# Mutations in a nanobody designed against an archaeal ParE toxin

The target is an archaeal ParE, the toxin of the type II toxin-antitoxin system parDE. The site spans its N-terminal strand, two nearby helices and a strand near the C terminus.

Target sequence: MFALQLSRTAQRALDKLPPNIARKIFTHLEELKRDPYRPRPLVDIAPVAGSENMYRLRVGKLRVEYEVDEKINIIKLLKIFSKKRKSDYR

Starting nanobody: QVQLVESGGGSVQPGGSLRLSCVVSGYTFSGYEMGWFRQVPGKGLEWVSGILVGYGYTYYADSVKGRFTISQDNAKNTVYLQMNSLKPEDTAMYYCAAFPTGPGGEFGPIYWGKGTQVTVSS

Modelled complex:
Amino acid sequence: MFALQLSRTAQRALDKLPPNIARKIFTHLEELKRDPYRPRPLVDIAPVAGSENMYRLRVGKLRVEYEVDEKINIIKLLKIFSKKRKSDYR
Amino acid sequence: QVQLVESGGGSVQPGGSLRLSCVVSGYTFSGYEMGWFRQVPGKGLEWVSGILVGYGYTYYADSVKGRFTISQDNAKNTVYLQMNSLKPEDTAMYYCAAFPTGPGGEFGPIYWGKGTQVTVSS
Repeated sequence: MFALQLSRTAQRALDKLPPNIARKIFTHLEELKRDPYRPRPLVDIAPVAGSENMYRLRVGKLRVEYEVDEKINIIKLLKIFSKKRKSDYR
Repeated sequence: QVQLVESGGGSVQPGGSLRLSCVVSGYTFSGYEMGWFRQVPGKGLEWVSGILVGYGYTYYADSVKGRFTISQDNAKNTVYLQMNSLKPEDTAMYYCAAFPTGPGGEFGPIYWGKGTQVTVSS
């Protein structure tokens, strides 16, 4: 299982969200922490195109980009954003 | 400067309880995770429990869910791990850790305590 580290960018985005939406993200993150590489219920993930180490978790209209540091078992949350267009969605 | 100091470790019999404390100095209000890891000699670090400070969300490894409770007391800058129904397999060195969002860029430095030993044996 992995710990979480939020970037400043991700923390600022999270602070702007309604509490119920933030709770939903944290529910998905709880499951992500078990295995950040395997897609499954609550873990709708794909690698980020053009990046070697980044993944994107989908939570409704929101996307959470993250990297995994296996040396210290940390998931680093890089940014949280909403779908703006279909290309951002994928 | 952030410093983490653990206390509350010790020896107990199976079924016993211990409460670990992690006192934080230099703490700034943040949404970052603090939590507990443990290590058995010859094995890697295992994440045990975490709390997102400022948001109040708590998380547990499956092996401890229902037995361990993480909490915080912001007035004392302290994170606690209440450990109930202890088992021999809970024997490990327990480390407090903090994963702040800053200062010093998009991610802050990762801070670790020195650890406190928990031994569960008959």

Numbering is sequential along each chain, not by an antibody scheme. All structures are predicted, and each outcome comes from a model's assessment of the interface rather than from an experiment.

Initially, the binder's CDR2 lies against the target's helices around Phe26, while CDR3 follows target Gln5 to Thr9. Each variant is compared with the parent sequence, the best design so far, which stays the same unless mutations are carried forward.

## Tyr55Asn/Tyr57Arg/Pro103Glu

This variant ranks lower. In CDR2, Tyr55 packs against target Leu14 and Phe26 and hydrogen-bonds to Asp15, whereas asparagine only grazes Phe26. Arg57 loses target Arg23. A new backbone hydrogen bond from Glu103 in CDR3 to target Arg8 apparently cannot compensate.

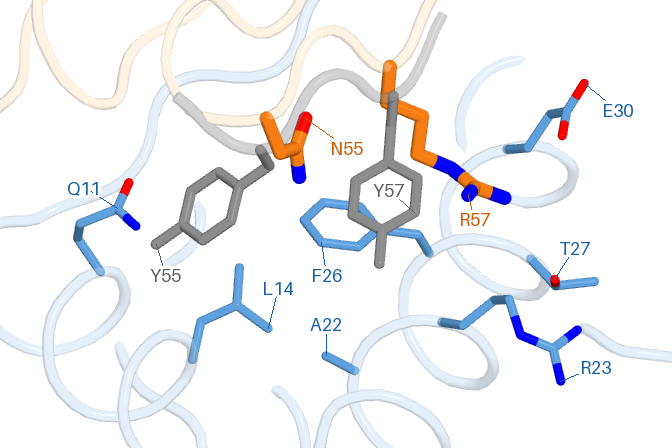
Tyr55Asn and Tyr57Arg near target Leu14, Arg23 and Phe26, with old side chains gray, new ones orange and target residues blue. Only one of the repeated predictions is pictured each time, with dashes for its possible hydrogen bonds; the text counts only contacts that most of the models share.

## Gly31Ser/Phe107Trp

Computed binding is essentially unchanged. Ser31 in CDR1 rests against target Gln11. Trp107 in CDR3 covers the same target residues as phenylalanine (Gln5, Leu6, Ser7, Lys76 and Leu78), suggesting room for either aromatic.

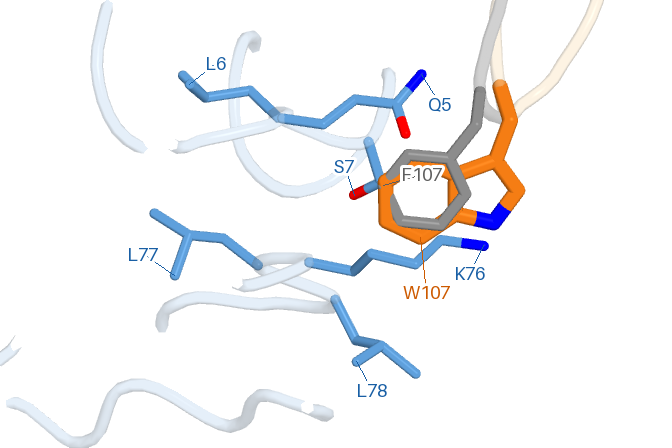
Phe107Trp beside target Gln5, Leu6, Ser7, Lys76 and Leu78.

## Gly31Ser/Thr101Ile/Phe107Trp

The result is a predicted loss. Only Thr101Ile distinguishes this variant from the previous one, implicating isoleucine. It packs against target Arg8 and Gln11 without threonine's hydrogen bond to Gln11, and binder Pro100 loses its backbone bond to target Gln5. Extra bulk may disturb the loop.

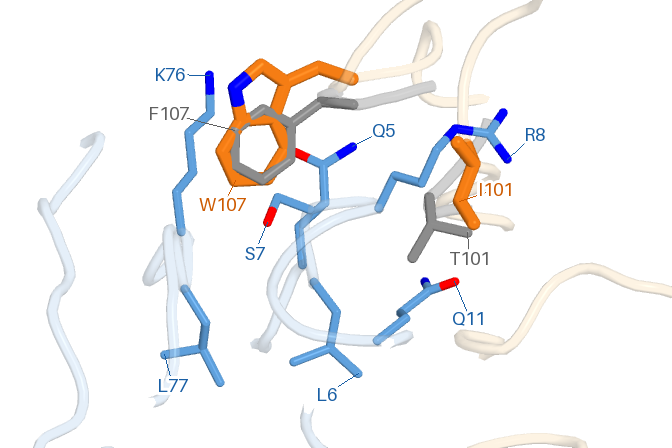
Phe107Trp and Thr101Ile with target Gln5, Ser7, Arg8 and Gln11.

## Tyr57Leu/Ile110Leu

The variant ranks level with the parent sequence. Leu57 keeps target Phe26 but gives up Arg23, while Leu110 in CDR3 reaches target Ile72 as well as Ile74. The changes may be individually harmless or may cancel.

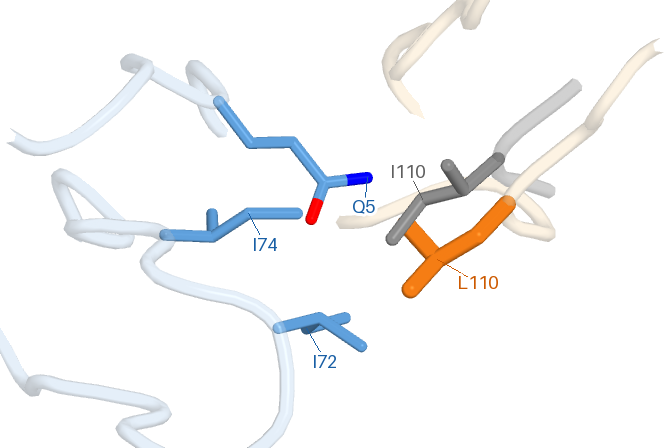
Ile110Leu near target Ile72 and Ile74.

## Tyr59Lys/Glu106Leu

Computed binding falls sharply, and the model cannot place the binder reliably. In the parent sequence, Tyr59 of CDR2 lies against target Glu30 and Lys33, and Glu106 of CDR3 hydrogen-bonds to target Arg8 and Thr9. This variant alone cannot show which replacement matters.

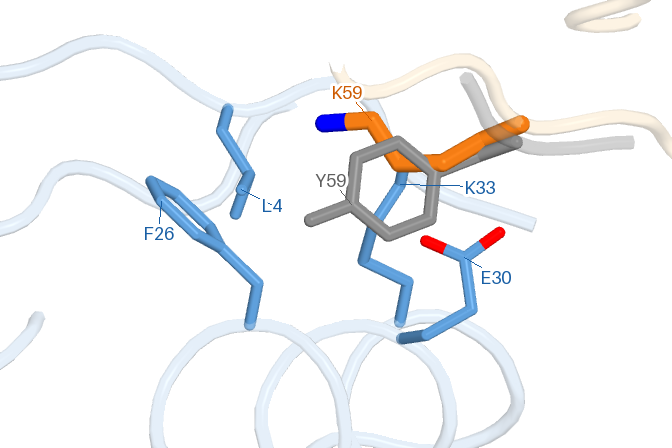
Tyr59Lys with target Phe26, Glu30 and Lys33.

## Phe99Tyr/Pro100Phe/Phe107Leu

These CDR3 mutations rank lower. Tyr99 loses its packing on target Gln5, Phe100 lacks proline's backbone bond to that residue, and Leu107 retains only Gln5 from the broad patch phenylalanine covers. CDR1 gains backbone bonds to the target strand, seemingly too little in exchange.

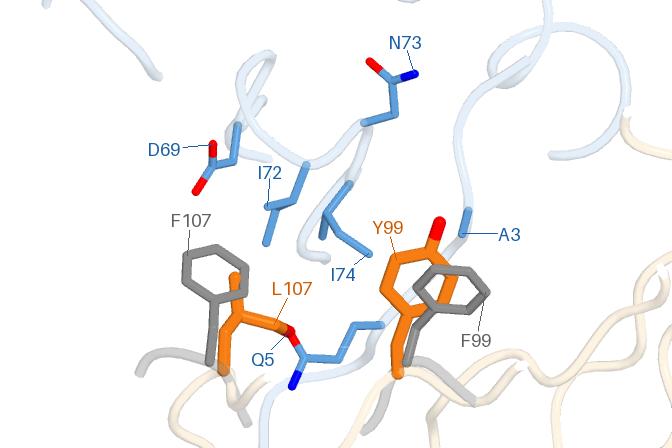
Phe107Leu and Phe99Tyr near target Ala3, Gln5 and Ile74, with the old binder laid onto the new pose.

## Phe99Trp/Thr101Val/Gly102Glu

Computed binding goes down. Trp99 loses target Ile74, and Val101 exchanges target Ser7 and Gln11, hydrogen bond included, for Arg8. Despite their opposite charges, binder Glu102 only brushes target Arg8 and forms no salt bridge.

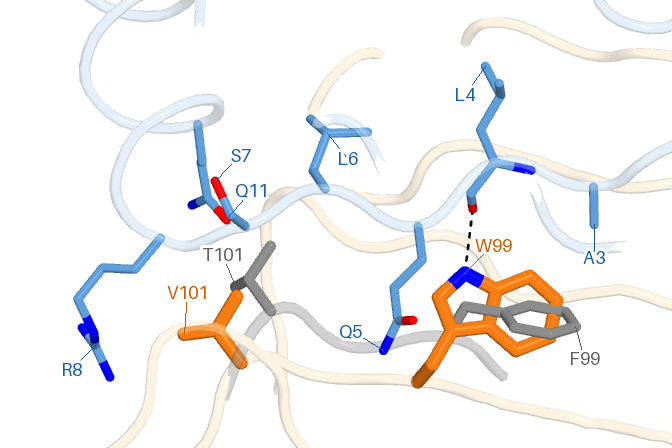
Phe99Trp and Thr101Val beside target Ala3, Gln5, Arg8 and Gln11.

## Tyr55Arg/Pro100Ser

This pair gives a predicted loss. Arg55 hydrogen-bonds to the backbone of target Leu14 but gives up Phe26 and Asp15, and binder Thr101 loses target Gln11. Ser100 preserves the backbone bond to target Gln5, so the missing ring at 55 is a plausible cause.

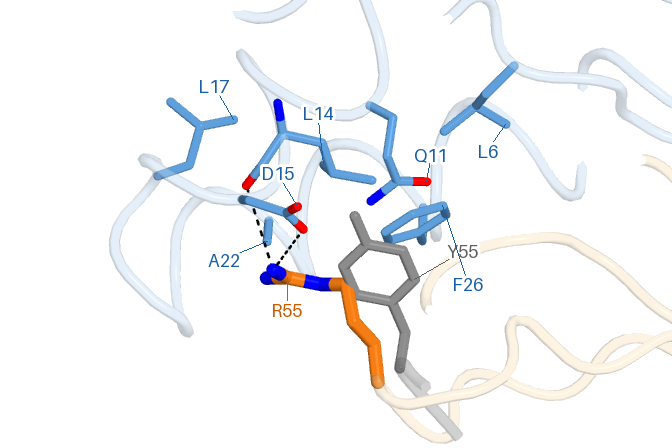
Tyr55Arg near target Leu14, Asp15 and Phe26.

## Phe107Met/Gly108Ala

The variant ranks lower. Ala108 keeps glycine's backbone bond to target Gln5, but Met107 touches only target Gln5 and Lys76, losing Leu6, Ser7 and Leu78. Like leucine, methionine seems unable to cover this surface as a flat ring does.

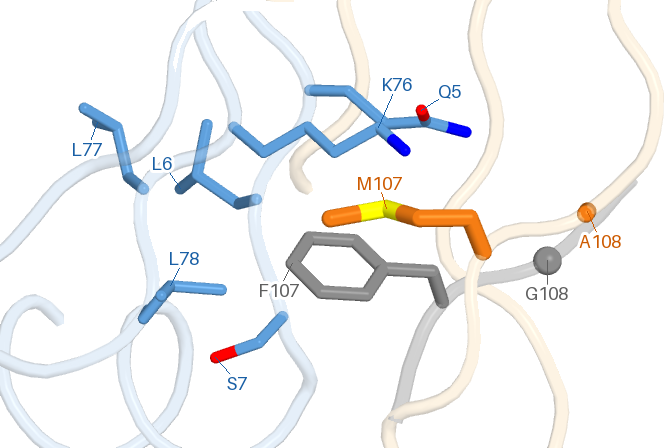
Phe107Met and Gly108Ala with target Gln5, Lys76 and Leu78.

## Leu52Met/Glu106Leu

Computed binding goes up, and both mutations are carried forward. In CDR2, the longer Met52 reaches target Leu4 and Leu6 in addition to Phe26, a hydrophobic group suited to its flexible chain. Leu106 makes little contact and drops glutamate's hydrogen bonds, but binder Gly102 and Gly104 now pair with the target backbone at Arg8 and Thr9. Since Leu106 is tolerated here, Tyr59Lys probably caused the earlier collapse.

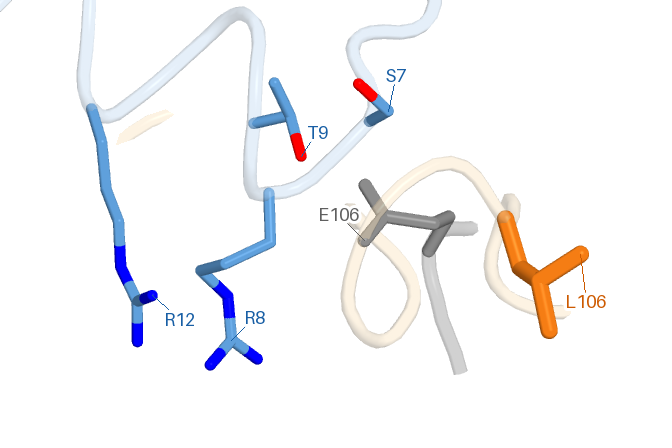
Glu106Leu near target Ser7, Arg8 and Thr9.

## Tyr55Leu/Tyr59His

A large predicted loss follows. Leu55 still touches target Phe26 but cannot make tyrosine's hydrogen bonds to Asp15 and the Gln11 backbone. His59 keeps target Glu30 and trades packing on Lys33 for a hydrogen bond. Either tyrosine, or both, may account for the drop.

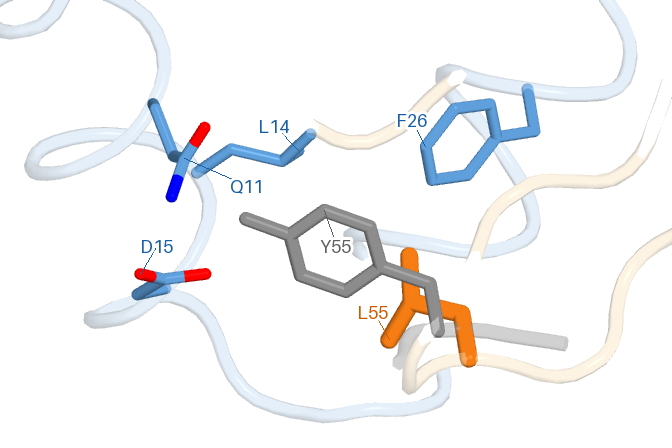
Tyr55Leu with target Gln11, Asp15 and Phe26.

## Met52Val/Tyr57Trp

This variant ranks lower. The short Val52 reaches target Phe26 but neither Leu4 nor Leu6. Trp57 adds target Ala22 while losing a hydrogen bond to the Arg23 backbone. The backbone bonds from binder Gly102 and Gly104 also disappear, hinting that changes in CDR2 affect how CDR3 sits.

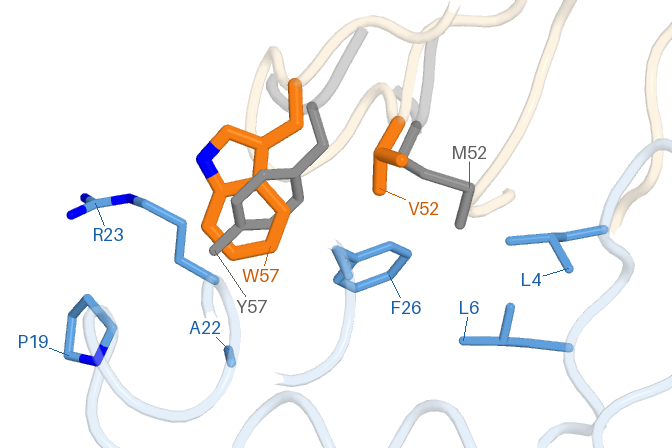
Tyr57Trp and Met52Val near target Leu4, Leu6, Arg23 and Phe26.

## Tyr59Arg/Ile110Phe

Computed binding drops steeply, leaving no dependable model of the complex. The mutations replace the tyrosine against target Glu30 and Lys33 and the isoleucine against target Ile74. The resemblance to Tyr59Lys points toward position 59, though Phe110 may contribute.

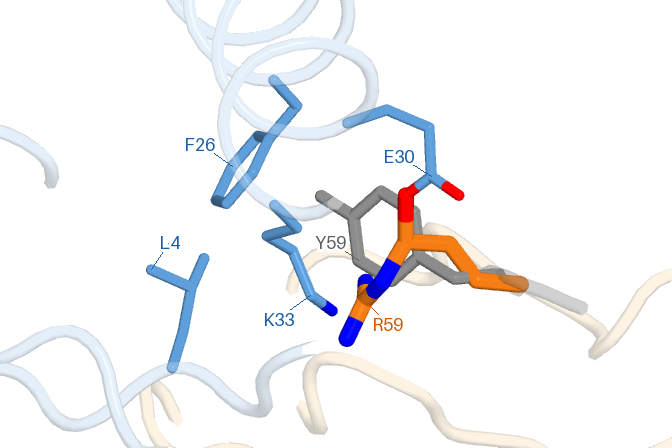
Tyr59Arg with target Phe26, Glu30 and Lys33.

## Phe29Asp/Phe99Leu

The pair yields a predicted gain and joins the parent sequence. In CDR1, Phe29 has no consistent target contact, whereas aspartate forms a salt bridge with target Arg8. The smaller Leu99 keeps target Gln5 and Ile74 but releases Ala3, which framework Trp47 now contacts along with Phe2. Charge pairing and a closer fit could both help.

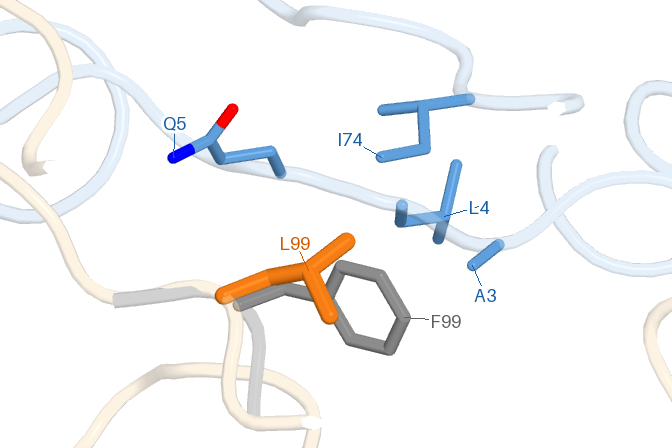
Phe99Leu beside target Ala3, Gln5 and Ile74.

## Met52Trp/Tyr57Phe/Pro100Thr

Computed binding goes down. Trp52 contacts target Leu4, Leu6 and Phe26, Phe57 keeps target Arg23 and Phe26, and Thr100 retains the backbone bond to target Gln5. These largely preserved contacts do not explain the loss.

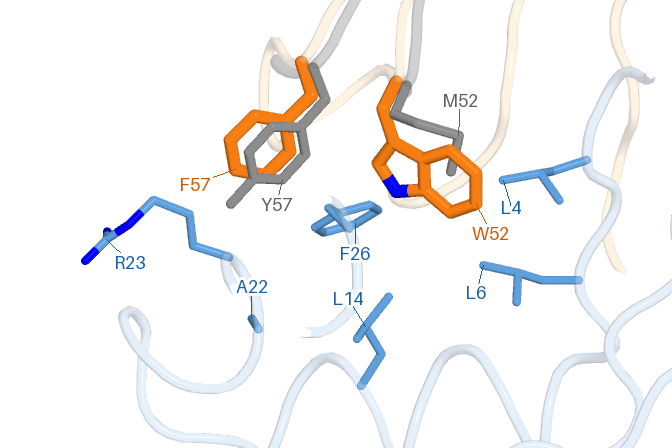
Met52Trp and Tyr57Phe near target Leu4, Leu6, Arg23 and Phe26.

## Tyr59Glu/Phe107Trp

The variant ranks far lower. Glu59 forms a salt bridge with target Lys33 but sits close to the like-charged Glu30. Trp107 keeps its packing and adds a hydrogen bond to the backbone of target Leu77. Because Trp107 is tolerated alongside Gly31Ser, Glu59 is the likelier cause. An uncharged ring may best suit this mixed-charge surface.

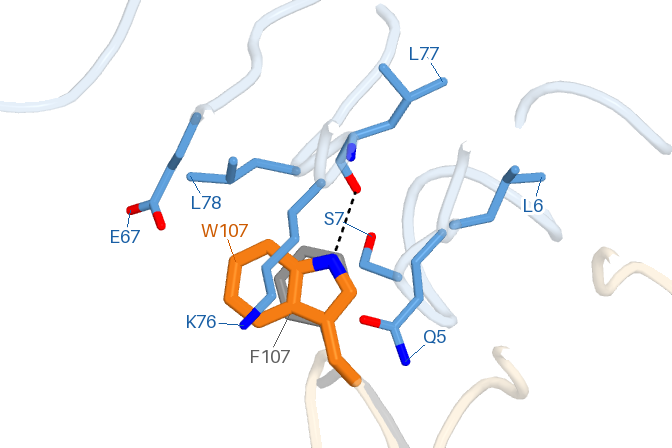
Phe107Trp with target Gln5, Lys76, Leu77 and Leu78.

## Gly31Thr/Thr101Ala/Gly105Tyr

This variant ranks higher, and all three mutations are kept. Thr31 adds packing on target Leu6 and a hydrogen bond to Asp15, while neighboring binder Asp29 and Ser30 bond to target Gln11 and Asp15, respectively. Ala101 retains only target Arg8, possibly making room for CDR1. Tyr105 gives the CDR3 loop a ring against target Thr9 and Lys79. Their separate contributions are unresolved.

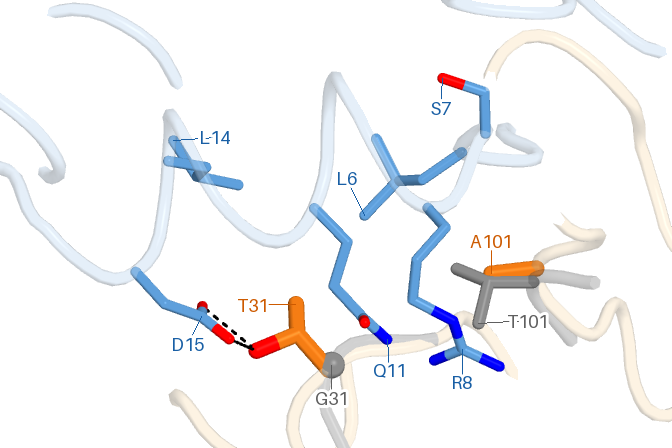
Thr101Ala and Gly31Thr near target Leu6, Arg8, Gln11 and Asp15.

## Asp29Trp/Tyr55Arg

The predicted loss is large. Trp29 finds no stable contact, forfeiting aspartate's links to target Arg8 and Gln11. Arg55 keeps a hydrogen bond to the backbone of target Leu14 but loses packing on Leu14, Ala22 and Phe26. Binder Ser30 also loses its bond to target Asp15.

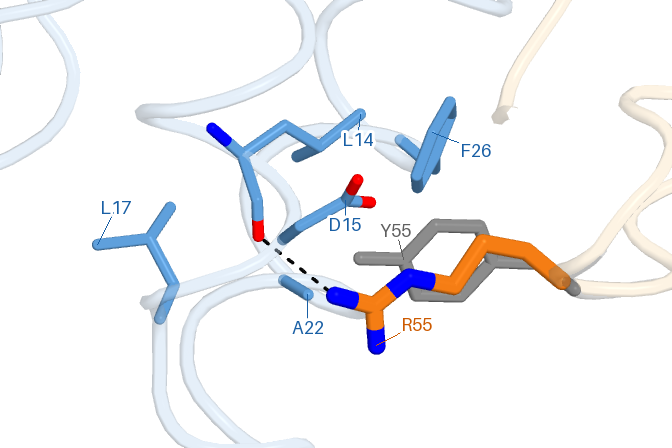
Tyr55Arg with target Leu14, Ala22 and Phe26.

## Final design

The best design carries Phe29Asp/Gly31Thr/Leu52Met/Phe99Leu/Thr101Ala/Gly105Tyr/Glu106Leu. It ranks far higher than the start, and its interface is predicted with confidence.

Final nanobody: QVQLVESGGGSVQPGGSLRLSCVVSGYTDSTYEMGWFRQVPGKGLEWVSGIMVGYGYTYYADSVKGRFTISQDNAKNTVYLQMNSLKPEDTAMYYCAALPAGPGYLFGPIYWGKGTQVTVSS

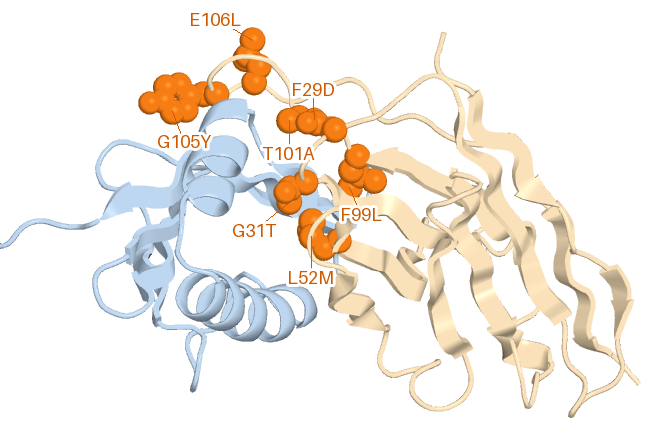
The final complex, with the target pale blue, the binder pale orange and side chains that differ from the start as orange spheres.

## What the predictions favor

Because mutations come in groups, most single-position preferences are inferences. Against the target's helices, the predictions favor binder Tyr55 over Leu14 and Phe26, and Tyr59 over Glu30 and Lys33. Every variant replacing either ranks lower, and far lower for position 59. Methionine at 52 suits the target's hydrophobic Leu4, Leu6 and Phe26, while position 57 accepts tyrosine or perhaps leucine.

Along the target's strands, the favored CDR3 has an aromatic at 107, leucine at 99, proline at 100, a small residue at 101 and an aliphatic side chain at 110. Its Gly102 and Gly104 pair with the target backbone at Arg8 and Thr9, and Tyr105 reaches Lys79. In CDR1, aspartate at 29 and threonine at 31 complement the target's polar Arg8, Gln11 and Asp15.

The predictions disfavor charged residues at binder position 59, loss of the ring at 55 or 107, larger aromatics at 99, and branched hydrophobic side chains at 101.